# Antibody Fv variants against ribosomal protein uS19

The target was small ribosomal subunit protein uS19 from *Thermosipho africanus*.

Target sequence: MGRSTKKGPYVDPKLLKKIRQLNEAGEKKIIKTWSRASMIVPEMVGHTIAVYNGLKHIPVYITENMVGHRLGEFSFTRRFGGHADKSASKGQVKK

Starting Fv (heavy chain H: and light chain L:, each numbered sequentially): VH: EVQLVESGGGLVQPGRSLRLSCAASGFTFSKYAMNWVRQAPGKGLEWVSGIDRNGDDTSYADSVQGRFTISRDNGKNSLYLQMNSLRAEDTALYFCAKRVWAIGSGLFLGVWGQGTMVTVSS VL: QSELTQPRSVSGSPGQSVTISCTGSSSDVVSLNFVHWYQQHPGKAPKLLISGVTNRASGVPDRFSGSKSGNTASLTISGLQAEDEADYYCQSDFVFYPRLVFGTGTDVTVL

Predicted starting complex, target first:
Amino acid sequence: MGRSTKKGPYVDPKLLKKIRQLNEAGEKKIIKTWSRASMIVPEMVGHTIAVYNGLKHIPVYITENMVGHRLGEFSFTRRFGGHADKSASKGQVKK
Amino acid sequence: EVQLVESGGGLVQPGRSLRLSCAASGFTFSKYAMNWVRQAPGKGLEWVSGIDRNGDDTSYADSVQGRFTISRDNGKNSLYLQMNSLRAEDTALYFCAKRVWAIGSGLFLGVWGQGTMVTVSS
Amino acid sequence: QSELTQPRSVSGSPGQSVTISCTGSSSDVVSLNFVHWYQQHPGKAPKLLISGVTNRASGVPDRFSGSKSGNTASLTISGLQAEDEADYYCQSDFVFYPRLVFGTGTDVTVL
Repeated sequence: MGRSTKKGPYVDPKLLKKIRQLNEAGEKKIIKTWSRASMIVPEMVGHTIAVYNGLKHIPVYITENMVGHRLGEFSFTRRFGGHADKSASKGQVKK
Repeated sequence: EVQLVESGGGLVQPGRSLRLSCAASGFTFSKYAMNWVRQAPGKGLEWVSGIDRNGDDTSYADSVQGRFTISRDNGKNSLYLQMNSLRAEDTALYFCAKRVWAIGSGLFLGVWGQGTMVTVSS
Repeated sequence: QSELTQPRSVSGSPGQSVTISCTGSSSDVVSLNFVHWYQQHPGKAPKLLISGVTNRASGVPDRFSGSKSGNTASLTISGLQAEDEADYYCQSDFVFYPRLVFGTGTDVTVL
């Protein structure tokens, strides 16, 4: 096993900027991202972030207990056998 | 000091229309989402409508969908509610309110106006 | 229609503690992550007391506290004072939309 490469939290700057703009304005919108490696930070809690899984963007409702994990952990890349627990994803965007 | 002042309330007959205004001051109005909330006499608070900072996205309570239209003019620091096809159950004090999102808190209403009264009666 | 249910009224004597419950009916539409509380004196606009379950707004005395367990949030007023006589509303939002929902409201009477 290689050495740890963790030097500090990574958060995609474009994603974080978008989240901060929504928070400042008191807005809530579904945000698409391809950044599976981004760490979940407190500013994201209460937002729904649609995270790319290799095929499509999966909506992930961000809760406080997710802080410190990476977005990709909640946007599953495996097909059915390990389907996402609906409680982990908090359901889908309702039109 | 942040202020929201509603106007345009009054007595109207069922089926008629009324337009409410809310004048904002003390903050940069164009940076914030805004809401209308109403309160029927002796009753609780009911969220009515919301609008994003640019007016791009609007949302409505089921009870007013298709009848009410929220809008804003950021050049005039003003929020509006066009109320068509008014019904007796629309009788209420209508508040303008500023939406706030805070880390660890989510969406709430940080600043409220004093309200403007709308009475729909035959 | 999603609703946050509160008791219609609660009363207490000065110096006592009262607790107001706010119970959600479902977590699949209304967010249970955040609950907020407002105070409304007669003839006045509502005023924010607590955001995010526990965070007191600026200028709110520490005798006001909030908590949550499961689908129920609670506002506790310890050391009840005459000026606390008012209506109190909880509020949450929808999981996927910037739509708000208020509780049914509670009239607090100071005896």

All structures and binding effects reported here were computed rather than measured.

## Trial 1: H:Trp101, L:Phe96 and L:Pro98

When H:tryptophan 101 to leucine, L:phenylalanine 96 to serine and L:proline 98 to aspartate were introduced into the starting design, predicted binding weakened. H:Leu101 kept target Asn23 and reached Gly26 but lost Glu43 and His47. L:Ser96 exchanged the ring's contacts with target Ile30, Thr48, Gln92 and Val93 for Lys95, while L:Asp98 leaned against Lys28. Removing aromatic bulk plausibly cost buried surface, although no mutation could be singled out.

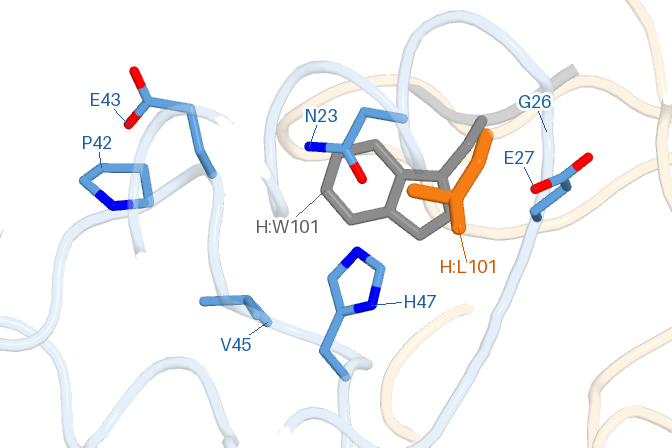
H:Trp101 to leucine, with the old side chain gray, the new one orange and target residues, including Asn23, Glu43 and His47, blue. Dashes in these pictures mark polar contacts in a single prediction; some don't hold up in repeat predictions, and the text doesn't count them.

## Trial 2: L:Phe96

With L:phenylalanine 96 to serine alone, predicted binding went down. The serine found no stable partner, the pose shifted, and H:Ala33 lost its backbone hydrogen bond to target Ala25. A large nonpolar side chain near target Ile30 and Thr48 appeared to help seat the Fv.

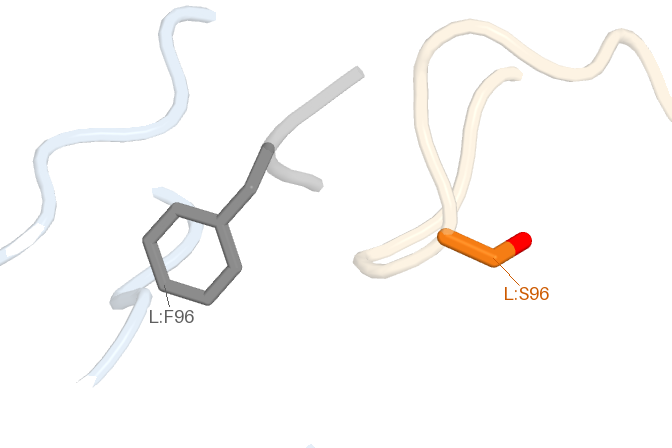
L:Phe96 to serine, with the old binder laid onto the new pose.

## Trial 3: H:Arg99, H:Trp101 and L:Phe94

When the binder took on H:arginine 99 to tyrosine, H:tryptophan 101 to glutamine and L:phenylalanine 94 to tryptophan, the result was little change in modelled binding. H:Tyr99 hydrogen-bonded to the target backbone at Asn23 instead of Gly26, and H:Gln101 traded Asn23, Glu43 and His47 for Glu24. L:Trp94 preserved a backbone hydrogen bond to target Lys28. New contacts from L:Asn33 to target Val45 and Tyr61 may have offset the losses.

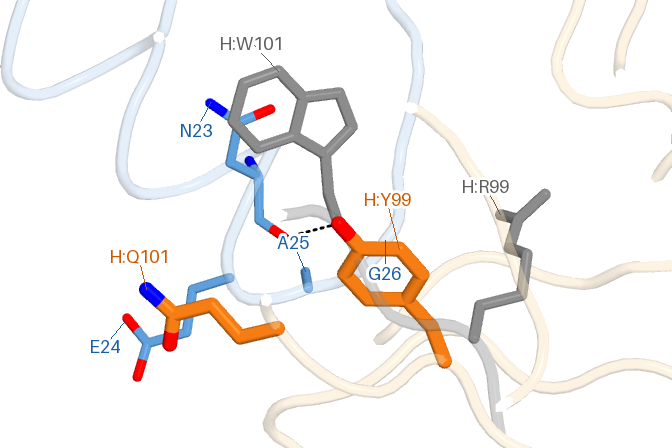
H:Trp101 to glutamine and H:Arg99 to tyrosine near target Asn23 to Gly26, with the old binder laid onto the new pose.

## Trial 4: H:Trp101

Predicted binding after H:tryptophan 101 to glutamine alone appeared unchanged. The glutamine gave up target Asn23 and Glu43 but lay against Gly26 and hydrogen-bonded to His47. Elsewhere, a salt bridge formed between L:Asp28 and target Lys90, while that between H:Asp57 and Lys29 broke. The indole ring thus seemed replaceable.

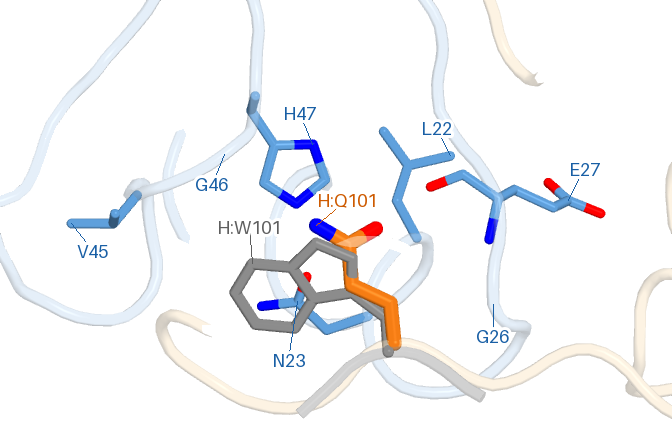
H:Trp101 to glutamine near target Asn23, Gly26 and His47.

## Trial 5: H:Asp52, H:Trp101 and L:Val95

On this prediction, H:aspartate 52 to tyrosine, H:tryptophan 101 to tyrosine and L:valine 95 to isoleucine made binding weaker. H:Tyr52 spread over target Glu27, Lys28 and Lys29 but forfeited the salt bridge to Lys29. H:Tyr101 hydrogen-bonded to the backbone of target Glu43 and Val45 while losing His47, and L:Ile95 added backbone hydrogen bonds to Lys28 and Thr48. The lost charge pairing or His47 contact may have outweighed these additions.

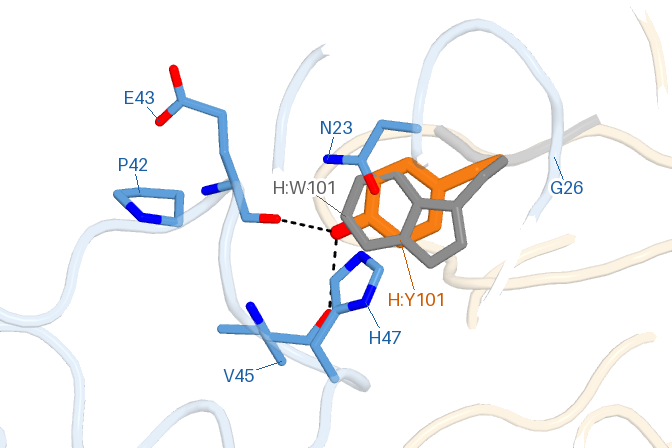
H:Trp101 to tyrosine near target Asn23, Glu43, Val45 and His47.

## Trial 6: H:Asp57

When H:aspartate 57 to tryptophan was introduced, predicted binding was greatly weakened. The salt bridge to target Lys29 gave way to packing against Lys29, Gln92, Val93 and Lys94, and the pose shifted. Even with new backbone hydrogen bonds from its neighbours, the bulky ring was apparently a poor substitute for a carboxylate facing lysine.

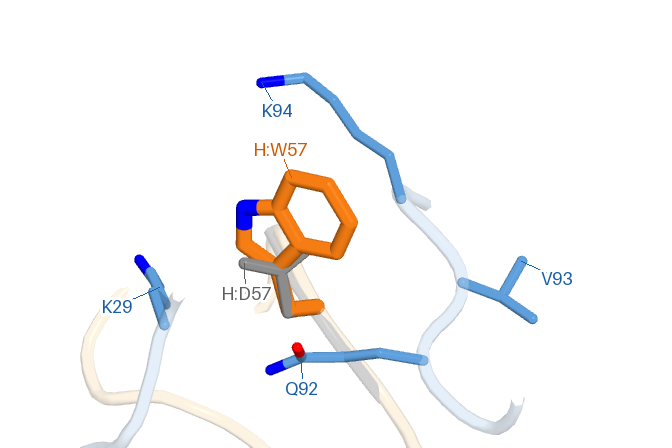
H:Asp57 to tryptophan near target Lys29 and Gln92 to Lys94, with the old binder laid onto the new pose.

## Trial 7: H:Asp52

With H:aspartate 52 to asparagine, predicted binding went down sharply. The aspartate had paired with target Lys29 despite lying close to the like-charged Glu27. The variant could not be placed reliably, so its contacts were unknown. Because asparagine keeps roughly the shape but removes the charge, attraction to Lys29 probably mattered more than repulsion from Glu27.

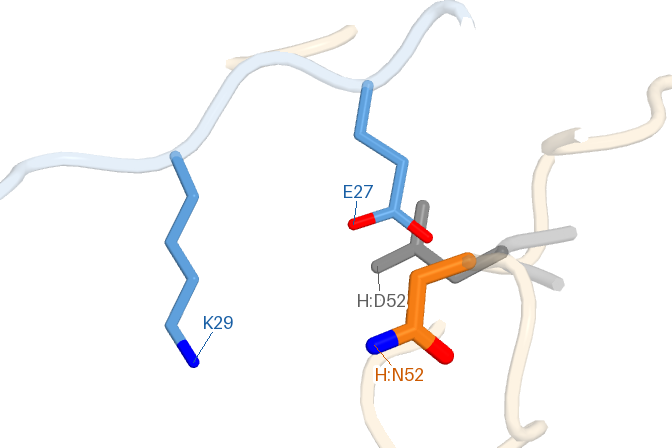
H:Asp52 to asparagine near target Glu27 and Lys29.

## Trial 8: H:Ile103

Taking on H:isoleucine 103 to histidine resulted in essentially no change in computed binding. The isoleucine had rested against Pro42 and Glu43 in a target helix, whereas the histidine made no persistent contact. That packing seemed to contribute little, though a new contact between H:Leu107 and target Glu27 may have compensated.

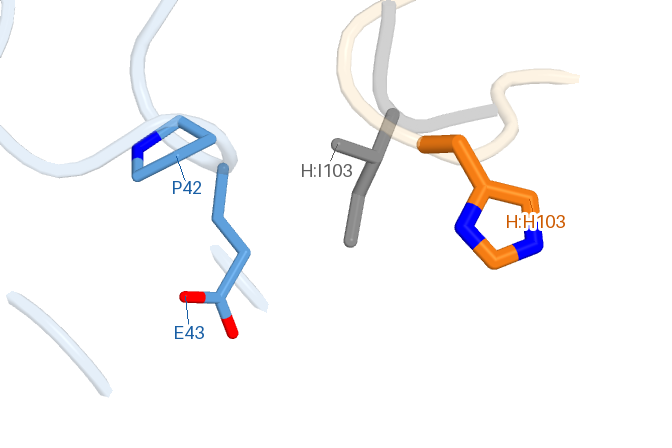
H:Ile103 to histidine near target Pro42 and Glu43.

## Trial 9: H:Lys31

Predicted binding after H:lysine 31 to phenylalanine was greatly reduced. The lysine had only grazed target Glu24 and Ala25, and no dependable pose emerged for the variant. The contacts did not explain so large a loss.

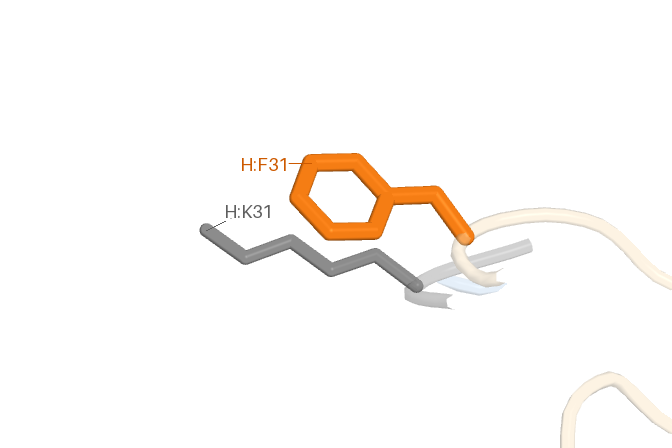
H:Lys31 to phenylalanine in close-up.

## Trial 10: H:Arg99, L:Asp93 and L:Val95

On this prediction, H:arginine 99 to serine, L:aspartate 93 to valine and L:valine 95 to lysine made binding stronger than that of the starting design, which had led until then. H:Ser99 kept the hydrogen bond to the backbone of target Gly26 and fitted closely against that residue. L:Lys95 retained target Tyr61 and added backbone hydrogen bonds to Lys28 and Thr48, while L:Phe96 also reached Tyr61. L:Val93 lost the salt bridge to target Lys28, and L:Phe94 lost its hydrogen bond there.

A closer fit to the target strands bearing Thr48 and Tyr61 may have outweighed the losses, but individual effects were not separated. All three mutations were carried forward.

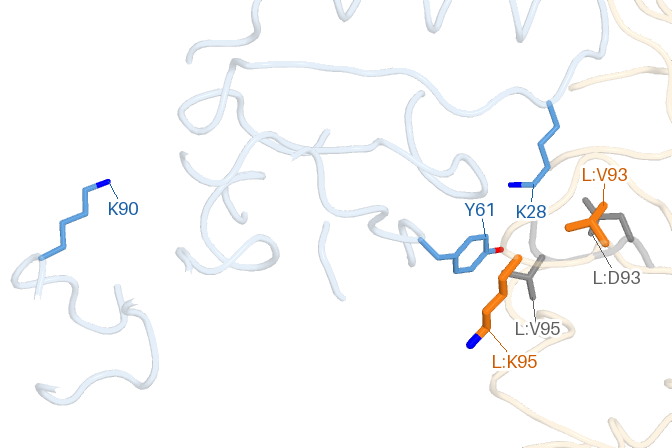
L:Val95 to lysine and L:Asp93 to valine near target Lys28, Tyr61 and Lys90.

## Trial 11: L:Asn33

When L:asparagine 33 to glutamate was introduced into the best design so far, predicted binding improved. The glutamate kept the contact with target Thr63 and the hydrogen bond to the Glu64 backbone, and extended to Val45 and Tyr61. Packing by the longer side chain probably outweighed the nearby like charge of Glu64. The mutation was retained.

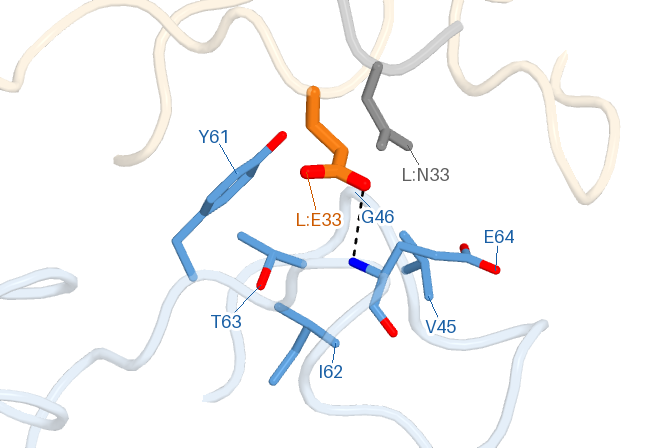
L:Asn33 to glutamate near target Val45, Tyr61, Thr63 and Glu64.

## Trial 12: H:Val100, H:Ile103 and L:Val93

When the binder took on H:valine 100 to glutamate, H:isoleucine 103 to threonine and L:valine 93 to aspartate, the result was a slight improvement in modelled binding. L:Val93 had by then settled against target Lys28, and restoring aspartate recovered the salt bridge. The backbone hydrogen bond to Lys28 passed from L:Lys95 back to L:Phe94. H:Glu100, like the valine, only brushed target Gly26, and H:Thr103 kept Pro42 but not Glu43. The recovered charge pair was a plausible but unisolated cause, and all three mutations were kept.

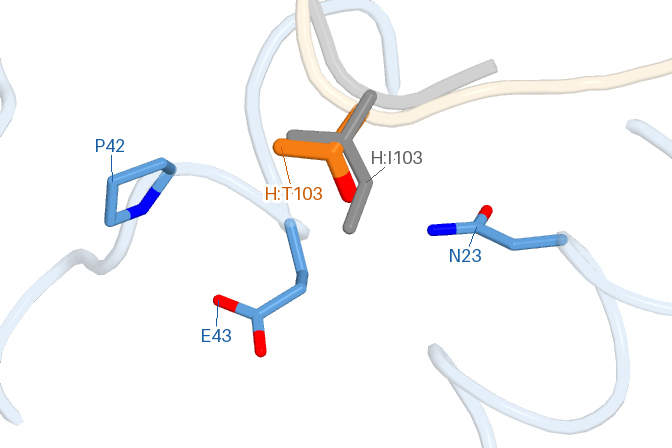
H:Ile103 to threonine near target Asn23, Pro42 and Glu43.

## Trial 13: H:Tyr32, L:Glu33 and L:Tyr97

Predicted binding after H:tyrosine 32 to phenylalanine, L:glutamate 33 to leucine and L:tyrosine 97 to lysine appeared unchanged from the best design so far. H:Phe32 still met target Ala25, whereas L:Lys97 let go of Lys94 and Lys95 at the target's end. L:Leu33 lost the hydrogen bond to target Glu64 but still covered Val45, Tyr61 and Thr63, suggesting that reach mattered more than charge there. The mutations were not kept.

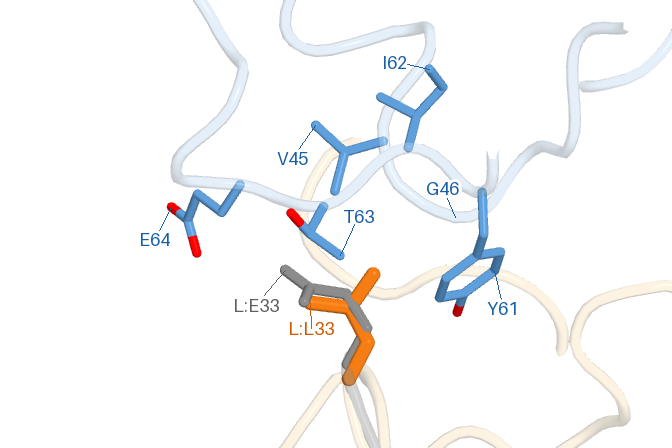
L:Glu33 to leucine near target Val45, Tyr61, Thr63 and Glu64.

## Trial 14: L:Lys95

On this prediction, L:lysine 95 to proline made binding essentially no different. Proline preserved both the backbone hydrogen bond to target Thr48 and the packing against Tyr61, so the positive charge seemed dispensable. The best design so far retained lysine.

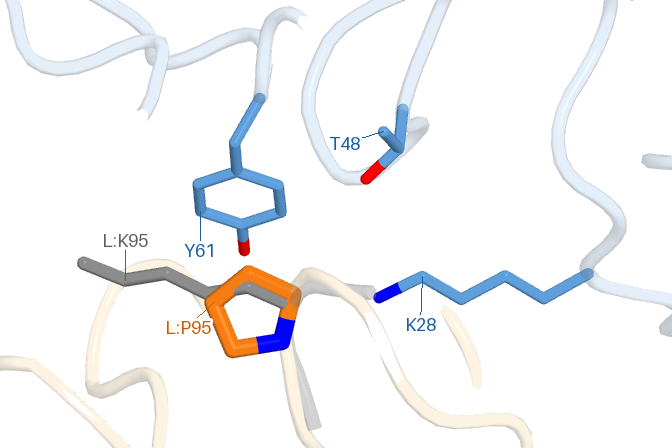
L:Lys95 to proline near target Lys28, Thr48 and Tyr61.

## Trial 15: H:Ala33, H:Trp101 and L:Lys95

When H:alanine 33 to serine, H:tryptophan 101 to tyrosine and L:lysine 95 to isoleucine were introduced, predicted binding was greatly weakened. H:Ser33 added hydrogen bonds to the backbone of target Ala25 and Gly26, but H:Arg53 lost its salt bridge to Glu27. H:Tyr101 bonded to the backbone of target Glu43 while giving up Gly46, His47 and the hydrogen bond to Asn23. L:Ile95 kept the lysine's contacts. The heavy-chain losses offered the likelier explanation, though no mutation was tested alone.

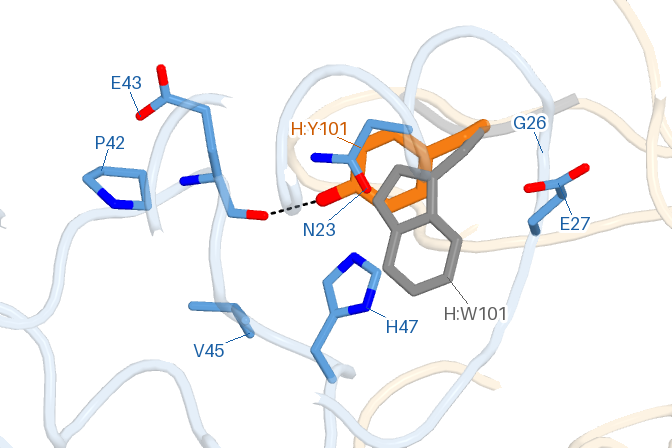
H:Trp101 to tyrosine near target Asn23, Glu27, Glu43 and His47.

## Final design and target preferences

The best design overall came from trial 12: VH: EVQLVESGGGLVQPGRSLRLSCAASGFTFSKYAMNWVRQAPGKGLEWVSGIDRNGDDTSYADSVQGRFTISRDNGKNSLYLQMNSLRAEDTALYFCAKSEWATGSGLFLGVWGQGTMVTVSS VL: QSELTQPRSVSGSPGQSVTISCTGSSSDVVSLEFVHWYQQHPGKAPKLLISGVTNRASGVPDRFSGSKSGNTASLTISGLQAEDEADYYCQSDFKFYPRLVFGTGTDVTVL

It differed from the start by H:Ser99, H:Glu100, H:Thr103, L:Glu33 and L:Lys95. Its predicted binding was far better, and its interface was modelled with confidence.

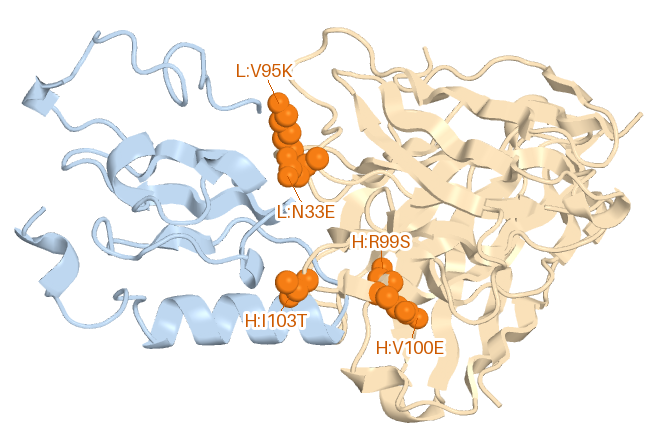
The final complex, with the target pale blue, the binder pale orange and side chains that differ from the start as orange spheres.

The predictions favored charge complementarity along the target's Glu27 to Lys29 loop: H:Arg53 facing Glu27, H:Asp52 and H:Asp57 facing Lys29 and, less decisively, L:Asp93 facing Lys28. Over the target strands, they favored the aromatic L:Phe96 near Thr48, a side chain at L:33 long enough to reach Val45 and Tyr61, and a backbone hydrogen bond from L:95 to Thr48. Tryptophan or glutamine served at H:101 near target His47, a small serine at H:99 fitted against Gly26, and H:103 was tolerant.

They disfavored removing the carboxylates at H:52 or H:57, shrinking L:Phe96 to serine and placing phenylalanine at H:31. Leucine and tyrosine at H:101 appeared only in combinations predicted to bind worse, and additional hydrogen bonds alone did not ensure a better design.